# Side-chain substitutions in an antibody against an HTH domain

How can an antibody cover a surface where aromatic rings lie among acidic and basic side chains? Burying rings is generally favorable, but stripping water from a charge or an exposed backbone is costly without a polar partner. This site, spanning helices, strands and loops of an HTH domain-containing protein from Bacteroidaceae, poses that problem. All structures and binding effects here are computed, not measured.

Target: MNTLVQLHRILELHQLIRSERTGHYTDLAAKLHVSVRTISNYFDELREMGAKIGFDELHTTYYYKNGFDMVYRFEIKVSSTEDNMLREEPTRISDG

Starting antibody Fv: VH: QVQLQQPGAELVKPGASVKLSCKASGYTFEDDDIHWVKQRPGRGLEWIGRIIFENGETKYNEKFKSKATLTVDKPSSTAYMQLSSLTSEDSAVYYCARGHVLDDDSLPYWGQGTTVTVSS VL: QAVVTQESALTTSPGETVTLTCRSSTGAVSGGYSANWVQEKPDHLFTGLIGGTDSRRPGVPARFSGSLIGNKAALTITGAQTEDEAIYFCALYFKGSWVFGGGTKLTVL

This is the structural model for those sequences.
């Protein structure tokens, strides 16, 4: 399993729990196209990050008990040698 | 509202097996699990394992893997624990406790316990 | 294999605040653990008090609270009552497995 795919699935799981729209754990497995054991492993990963997770029987959803949120930013860029050369700007002499 | 019914006592001979029951009354959900716990006087509590009602998936304490076998009968909402090759060390009160799969609060509801006595 | 350690016995008085602790032999009790506290009263009456380390279960009196203190999980009873005389077990959940402590006998005199 690709690490980026696993990260994407954990983030999707996080959003489902945070928005309280998970359903049962088997619904989560279906939604994320993984086994129930993989869902259990993802829960363990979230808990290691500090999440406290409960189940709301009335609304049929997992939820965070402690306001857990993952806040992240990253950017992936792919550059080519030709693109780098075309994008290089000449040095400007300022009137200073 | 949620109650777990266990028989009060089982008297068994060394070397035999016993199958303990735990019947959940009320509505059961797909992600309920049943945990089993052993209590001996002065020895505290030992977690034996748990079983998921929906699919029968088990997890065991390694100490009990060769001793205990957990099963469920979904139509009757009943979980079972079979203890094999009984010795005096197996004489104890055995509790079932109901929780939810992947819930940090998974042991809120306990049965009254079944006292197993292994005697010659 | 992890061992969970609790005080064997504590004595308190009505109205006093008492704190029971729970630690793991495998290290500090941290965010990766979930501590549950269970009360045993006479005739094997077990009641879950605290789950998720600090979540009080419905119907449990507000005087019971759970927390992390240093490397340990803690159960605090603020304003103990005579009815709180019981044995209190800590159970640590980690990666799908539970380990119980030996229990703390709380006497309220």
């Amino acid at each position: 399993m690709n690490t980026l795919v696993q990260l994407h699935r954990i983030l999707e799981l996080h959003q489902l729990i945070r928005s309280e729209r998970t359903g049962h754990y088997t619904d989560l497995a279906a939604k994320l196209h993984v086994s129930v054991r993989t869902i259990s492993n993802y829960f363990d990963e979230l808990r290691e990050m500090g999440a406290k997770i409960g189940f709301d029987e009335l609304h049929t959803t997992y939820y965070y008990k402690n306001g857990f949120d993952m806040v992240y930013r990253f950017e992936i860029k792919v550059s080519s040698t030709e693109d780098n050369m075309l994008r290089e700007e000449p040095t400007r002499i300022s009137d200073g | 509202q949620v109650q777990l019914q266990q028989p009060g006592a089982e008297l068994v001979k060394p070397g035999a097996s016993v199958k303990l029951s735990c019947k959940a009354s009320g509505y059961t959900f797909e992600d309920d699990d049943i945990h089993w716990v052993k209590q001996r006087p002065g020895r505290g509590l030992e977690w034996i394992g748990r079983i998921i009602f929906e699919n029968g998936e088990t997890k065991y304490n390694e100490k009990f893997k060769s001793k205990a076998t957990l099963t469920v009968d979904k139509p009757s909402s009943t979980a079972y624990m079979q203890l094999s090759s009984l010795t005096s060390e197996d004489s104890a009160v055995y509790y079932c406790a109901r929780g939810h799969v992947l819930d940090d609060d998974s042991l809120p509801y306990w049965g009254q316990g079944t006292t197993v006595t292994v005697s010659s | 294999q992890a061992v969970v350690t609790q005080e064997s016995a504590l004595t308190t008085s009505p109205g006093e605040t008492v704190t029971l602790t729970c630690r793991s032999s495998t290290g500090a009790v941290s965010g990766g653990y979930s501590a549950n506290w269970v009360q045993e009263k006479p005739d094997h009456l077990f009641t879950g008090l605290i789950g998720g380390t600090d979540s009080r279960r419905p119907g449990v009196p507000a005087r019971f609270s759970g927390s992390l203190i240093g490397n340990k999980a803690a159960l605090t009873i603020t304003g103990a009552q005579t009815e709180d005389e019981a044995i209190y077990f800590c159970a640590l959940y980690f990666k799908g497995s539970w380990v119980f402590g030996g229990g703390t006998k709380l006497t309220v005199l």

Numbering is sequential along each chain. Antibody residues carry VH or VL; unprefixed residues belong to the target. Each mutant is made from, and compared with, the running best, initially the starting antibody.

## VH D to Y at position 103

Does an aromatic ring suit this CDR-H3 position?

Result: The substitution is predicted to be deleterious. VH D103 lies against G54, hydrogen-bonds to the F55 backbone and forms a salt bridge with K65. The mutant cannot be placed reliably, so its contacts are unknown; the ring may be too bulky beside this strand.

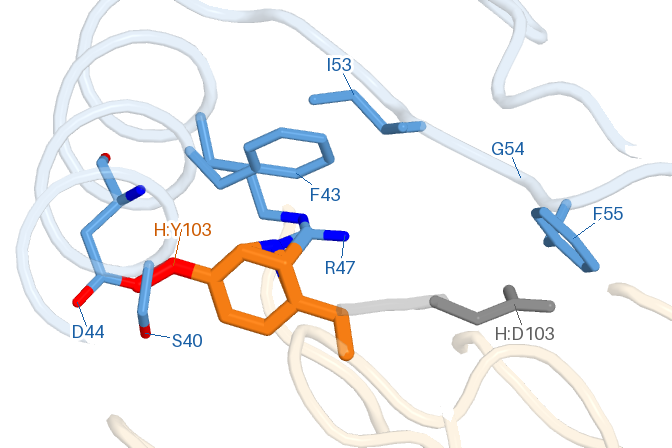
VH D to Y at position 103 with R47, G54 and F55; in close-ups, old side chains are gray, new ones orange and target residues blue. Throughout, dashed lines are the polar contacts of just the one model drawn; some don't hold up in repeat predictions, and the text doesn't count them.

## VL G to K at position 52

What does a long, positive side chain do in CDR-L2?

Result: A predicted loss. VL G52 only grazes the target's K52, and the mutant's binding geometry is uncertain. Crowding or repulsion between the lysines could be responsible.

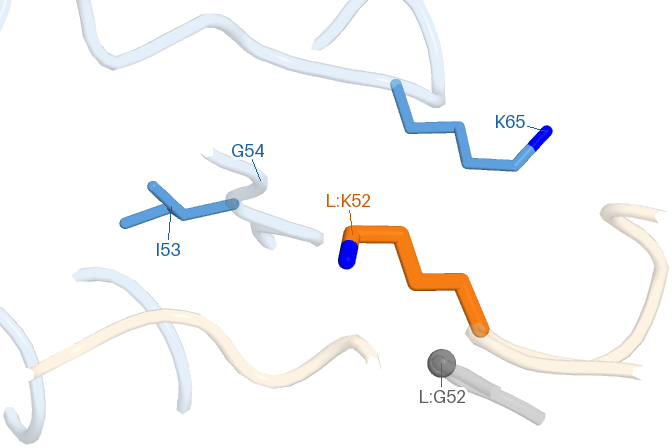
VL G to K at position 52, with target I53, G54 and K65.

## VH N to A at position 55

How does CDR-H2 respond when an amide becomes a methyl group?

Result: The modelled interface improves greatly, and this mutant becomes the running best. VH N55 scarcely reaches Y25 and V36, whereas alanine packs against both. VH R50 gains a hydrogen bond to S40, and VH E57 gains V36 packing and a salt bridge with R37. VH H100 loses the target's E57, and VL K95 its bridge to E48. A small nonpolar group probably lets the loop settle against this hydrophobic patch.

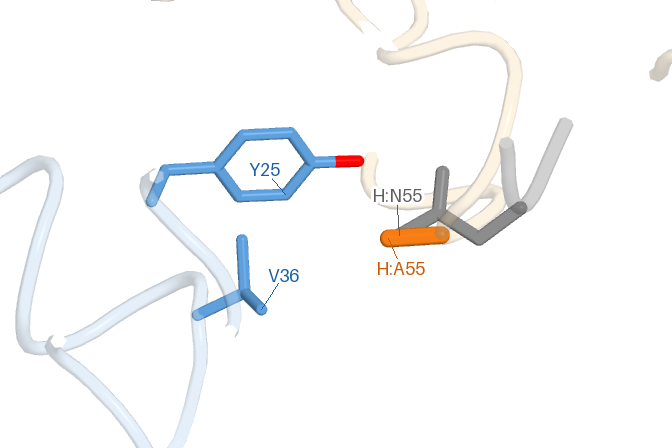
VH N to A at position 55, with Y25 and V36.

## VH I to S at position 52

Is a small polar residue suitable nearby in CDR-H2?

Result: The modelled interface deteriorates. VH I52 rests on Y25, which serine hardly reaches. Despite some new contacts elsewhere, the VH R50 hydrogen bond to S40 and the VH K59 salt bridge with D44 disappear. Hydrophobic cover on Y25 may help position the whole loop.

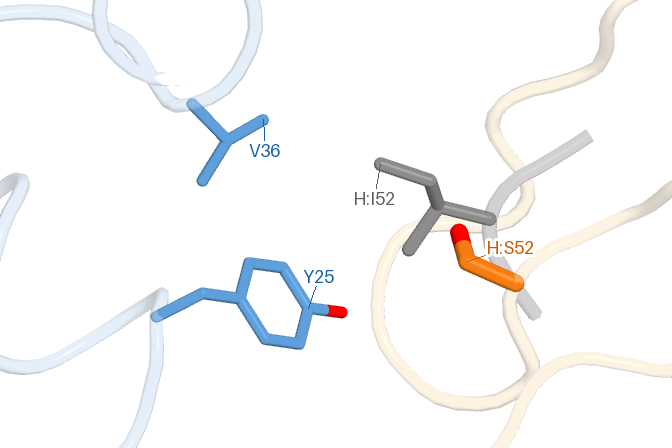
VH I to S at position 52, with Y25 and V36.

## VH R to T at position 50

What follows from shortening this CDR-H2 side chain?

Result: A loss is predicted. VH R50 hydrogen-bonds to S40 on the target helix, while threonine makes no lasting contact, presumably for lack of reach. VH E57 also loses its V36 packing, and VH K59 its bridge to D44.

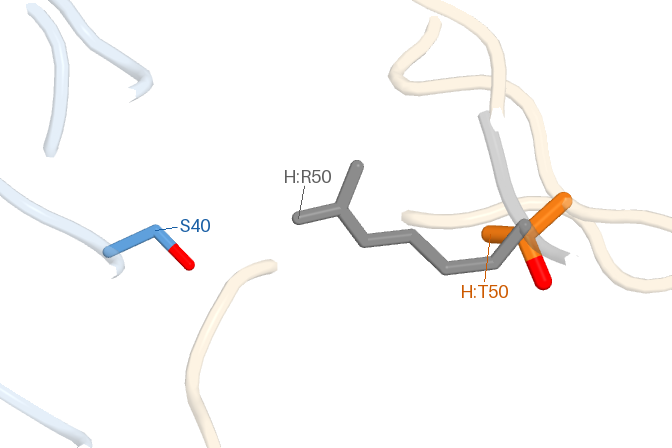
VH R to T at position 50, with S40.

## VH D to Q at position 103

How does a longer, uncharged side chain fare in CDR-H3?

Result: This substitution is predicted to be deleterious. Glutamine keeps the G54 contact and the hydrogen bond to the F55 backbone, adds packing on F55 and gives up the K65 salt bridge. Its extra length may fit poorly along the strand, though the contacts do not establish a cause.

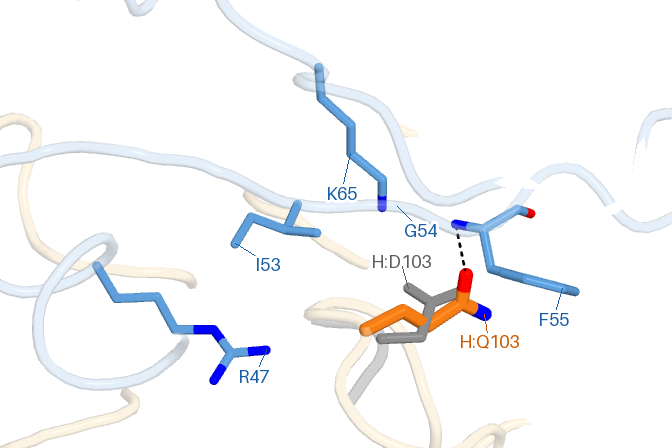
VH D to Q at position 103, with G54, F55 and K65.

## VH Y to R at position 27

What does a positive charge contribute in CDR-H1?

Result: The change is predicted to be neutral, so the running best stands. VH Y27 has no persistent target contact. Arginine forms a salt bridge with the target's E57, and VL K95 regains its bridge to E48. The cost of desolvating these charges may cancel their attraction.

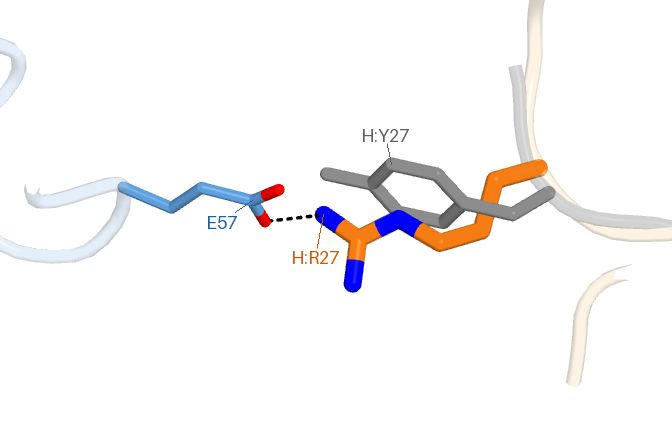
VH Y to R at position 27, with target E57.

## VH D to Y at position 105

Can a ring stand in for this CDR-H3 acid?

Result: A predicted loss follows. In the running best, VH D105 only brushes K65, and tyrosine finds no stable partner. Such sparse contacts explain little, although a negative charge near K65 may be useful.

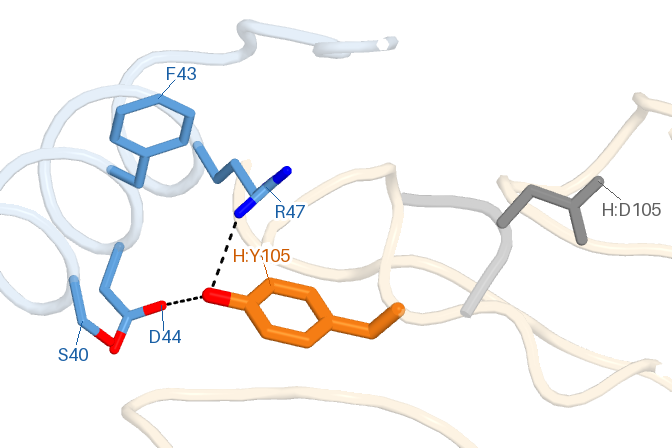
VH D to Y at position 105, with the old binder laid onto the new pose and S40, F43, D44 and R47 drawn.

## VH H to F at position 100

Does ring polarity matter at this CDR-H3 position?

Result: The modelled interface deteriorates. VH H100 packs against F55; phenylalanine does too, and also meets the target's E57. The added contact does not explain the loss, but a larger rigid ring may sit awkwardly here.

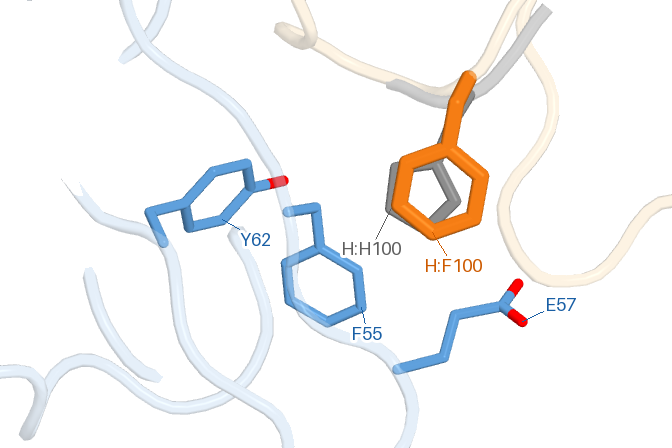
VH H to F at position 100, with target F55, E57 and Y62.

## VH D to W at position 104

What happens with the largest side chain in mid-CDR-H3?

Result: The predicted loss is large. VH D104 forms a salt bridge with R47, packs against K52 and I53, and hydrogen-bonds to the I53 backbone through both side chain and backbone. No dependable pose emerges with tryptophan, which probably cannot replace the compact carboxylate.

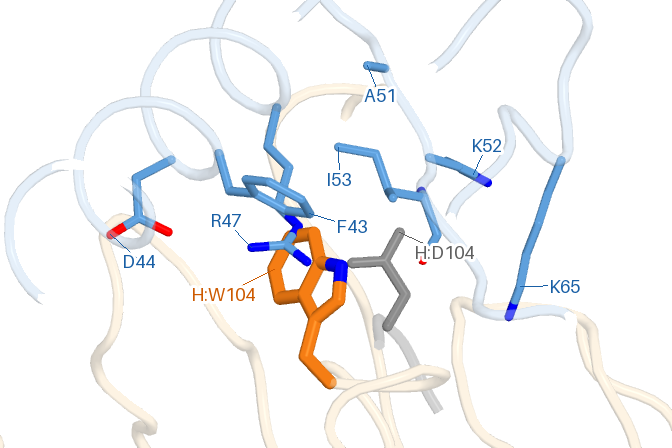
VH D to W at position 104, with the mutant laid onto the earlier design's pose and R47, K52 and I53 drawn.

## VH Y to F at position 27

How much does one CDR-H1 hydroxyl matter?

Result: Removing it is predicted to be strongly deleterious. VH Y27 has no regular target partner, yet the mutant's placement becomes uncertain. Contacts offer no explanation. Since arginine is tolerated, a polar tip might support the antibody's own loop structure.

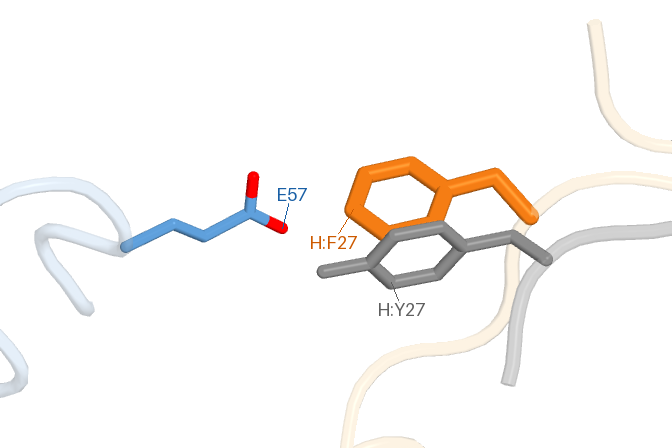
VH Y to F at position 27, with target E57.

## VH L to F at position 102

How does a larger hydrophobic residue fare at this CDR-H3 position?

Result: A predicted gain makes this mutant the running best, with VH A55 retained. Leucine packs against S40, F43 and Y62. Phenylalanine keeps these contacts and the backbone hydrogen bond to R47 while also reaching Y25 and I39. It appears to fill an aromatic-lined pocket more completely.

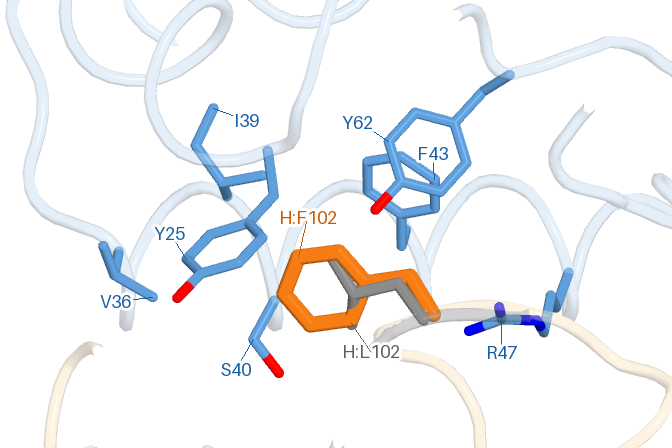
VH L to F at position 102, with Y25, I39, S40, F43 and Y62.

## VH F to Q at position 102

What does an amide do in the same place?

Result: The modelled interface deteriorates sharply. Glutamine hydrogen-bonds to Y25, S40 and R47 and still touches F43 and Y62, but loses the ring's packing on I39 and S40. VH R50 and VH K59 lose their hydrogen bonds to S40, and CDR-H1 contacts shift. The new polar bonds apparently cannot repay the lost hydrophobic burial.

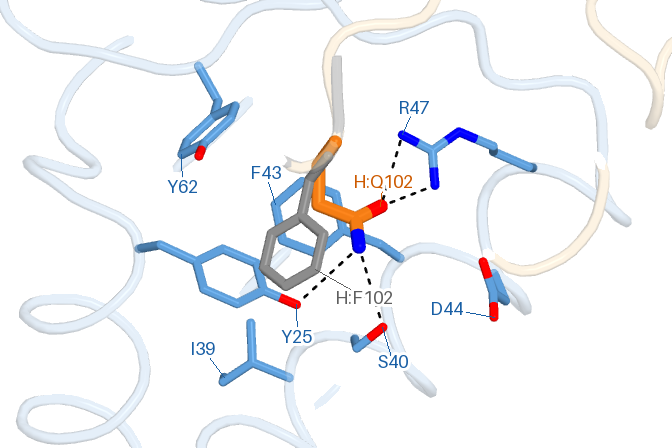
VH F to Q at position 102, with Y25, S40, F43, R47 and Y62.

## VH V to H at position 101

Does a polar ring suit the neighboring CDR-H3 position?

Result: A large loss is predicted. VH V101 packs against Y25, and its backbone hydrogen-bonds to Y62. Histidine keeps neither interaction, merely skimming S40 and Y62, while VH D104 loses its packing on K52 and I53. The ring may displace the loop.

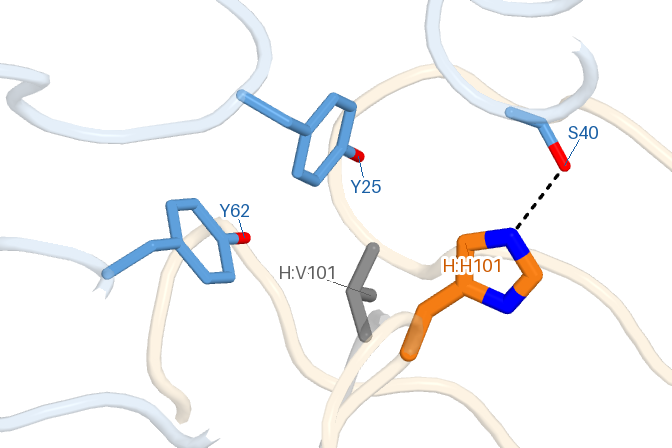
VH V to H at position 101, with Y25, S40 and Y62.

## VH H to M at position 100

How does a flexible nonpolar chain compare with histidine here?

Result: It is predicted to be neutral, and the running best keeps histidine. Methionine retains F55 packing and adds the target's E57, while VH D31 gains contact with F55. Phenylalanine touches the same residues at this position, so flexibility may be why methionine is better tolerated.

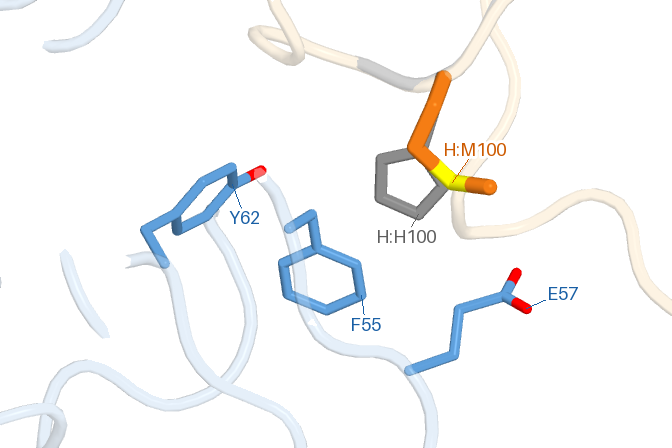
VH H to M at position 100, with target F55, E57 and Y62.

## VH D to H at position 104

Can histidine take over from this CDR-H3 aspartate?

Result: The substitution is predicted to be deleterious. Histidine packs against and hydrogen-bonds to R47, but the salt bridge, the K52 and I53 packing and the bonds to the I53 backbone vanish. Together with tryptophan, this suggests a need for a small acid.

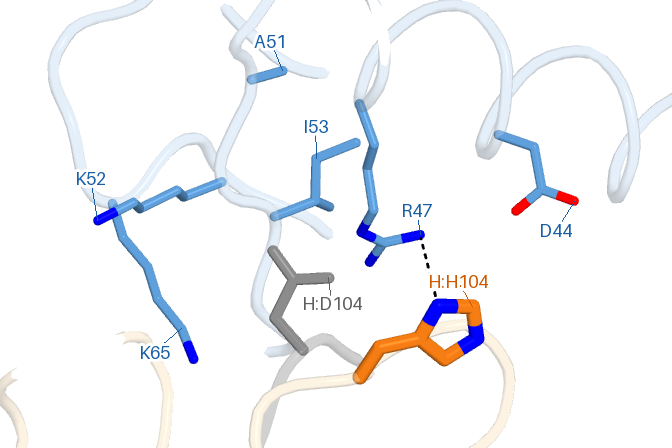
VH D to H at position 104, with R47, K52 and I53.

## VH D to T at position 103

What does a short, branched side chain do here in CDR-H3?

Result: The modelled interface improves, giving a new running best. Threonine keeps G54 packing, adds Y62 and takes over the backbone hydrogen bond to R47 from VH F102. The K65 salt bridge and F55 backbone bond are lost, as is packing of VH D104 on I53 and VL Y93 on D44. Given the tyrosine and glutamine outcomes, compactness seems to matter more than charge.

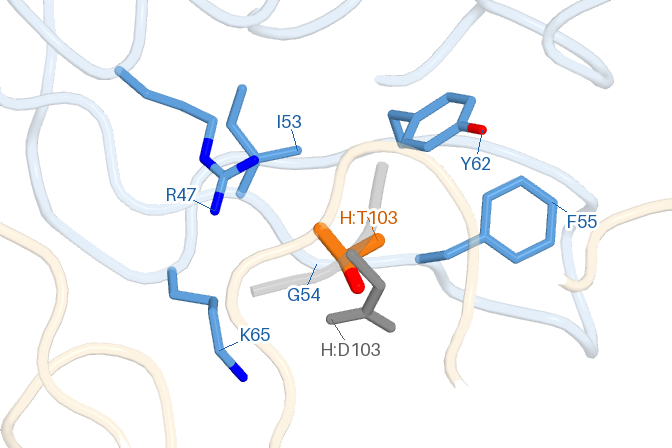
VH D to T at position 103, with R47, G54, Y62 and K65.

## The overall best design

The best design carries three VH substitutions: N to A at position 55, L to F at position 102 and D to T at position 103. Its predicted gain over the start is large, and its interface is modelled with confidence.

Final antibody Fv: VH: QVQLQQPGAELVKPGASVKLSCKASGYTFEDDDIHWVKQRPGRGLEWIGRIIFEAGETKYNEKFKSKATLTVDKPSSTAYMQLSSLTSEDSAVYYCARGHVFTDDSLPYWGQGTTVTVSS VL: QAVVTQESALTTSPGETVTLTCRSSTGAVSGGYSANWVQEKPDHLFTGLIGGTDSRRPGVPARFSGSLIGNKAALTITGAQTEDEAIYFCALYFKGSWVFGGGTKLTVL

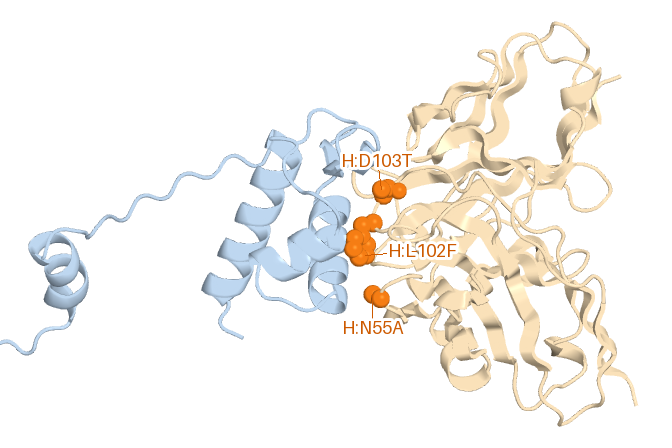
The final complex, with the target pale blue, the binder pale orange and side chains that differ from the start as orange spheres.

## What this target wants from a binder

The predictions favor a hydrophobic core. VH position 102 prefers an aromatic ring among Y25, I39, S40, F43 and Y62. Branched nonpolar residues at VH positions 52 and 101 cover Y25, and a small alanine at VH position 55 meets V36. Histidine or methionine suits VH position 100, against F55.

Beside the strand, they favor compact threonine at VH position 103 and aspartate at VH position 104, which engages both R47 and the I53 backbone. VH R50 reaches S40, and VH D105 pairs with K65. Untested supporting contacts include VH E57 with R37, VH K59 with D44, and CDR-L1 with K52.

The predictions discourage rings at VH positions 101 and 103 to 105, polar replacements in the hydrophobic core, lysine at VL position 52, and phenylalanine at VH positions 27 and 100. An added salt bridge or hydrogen bond does not by itself ensure a predicted gain.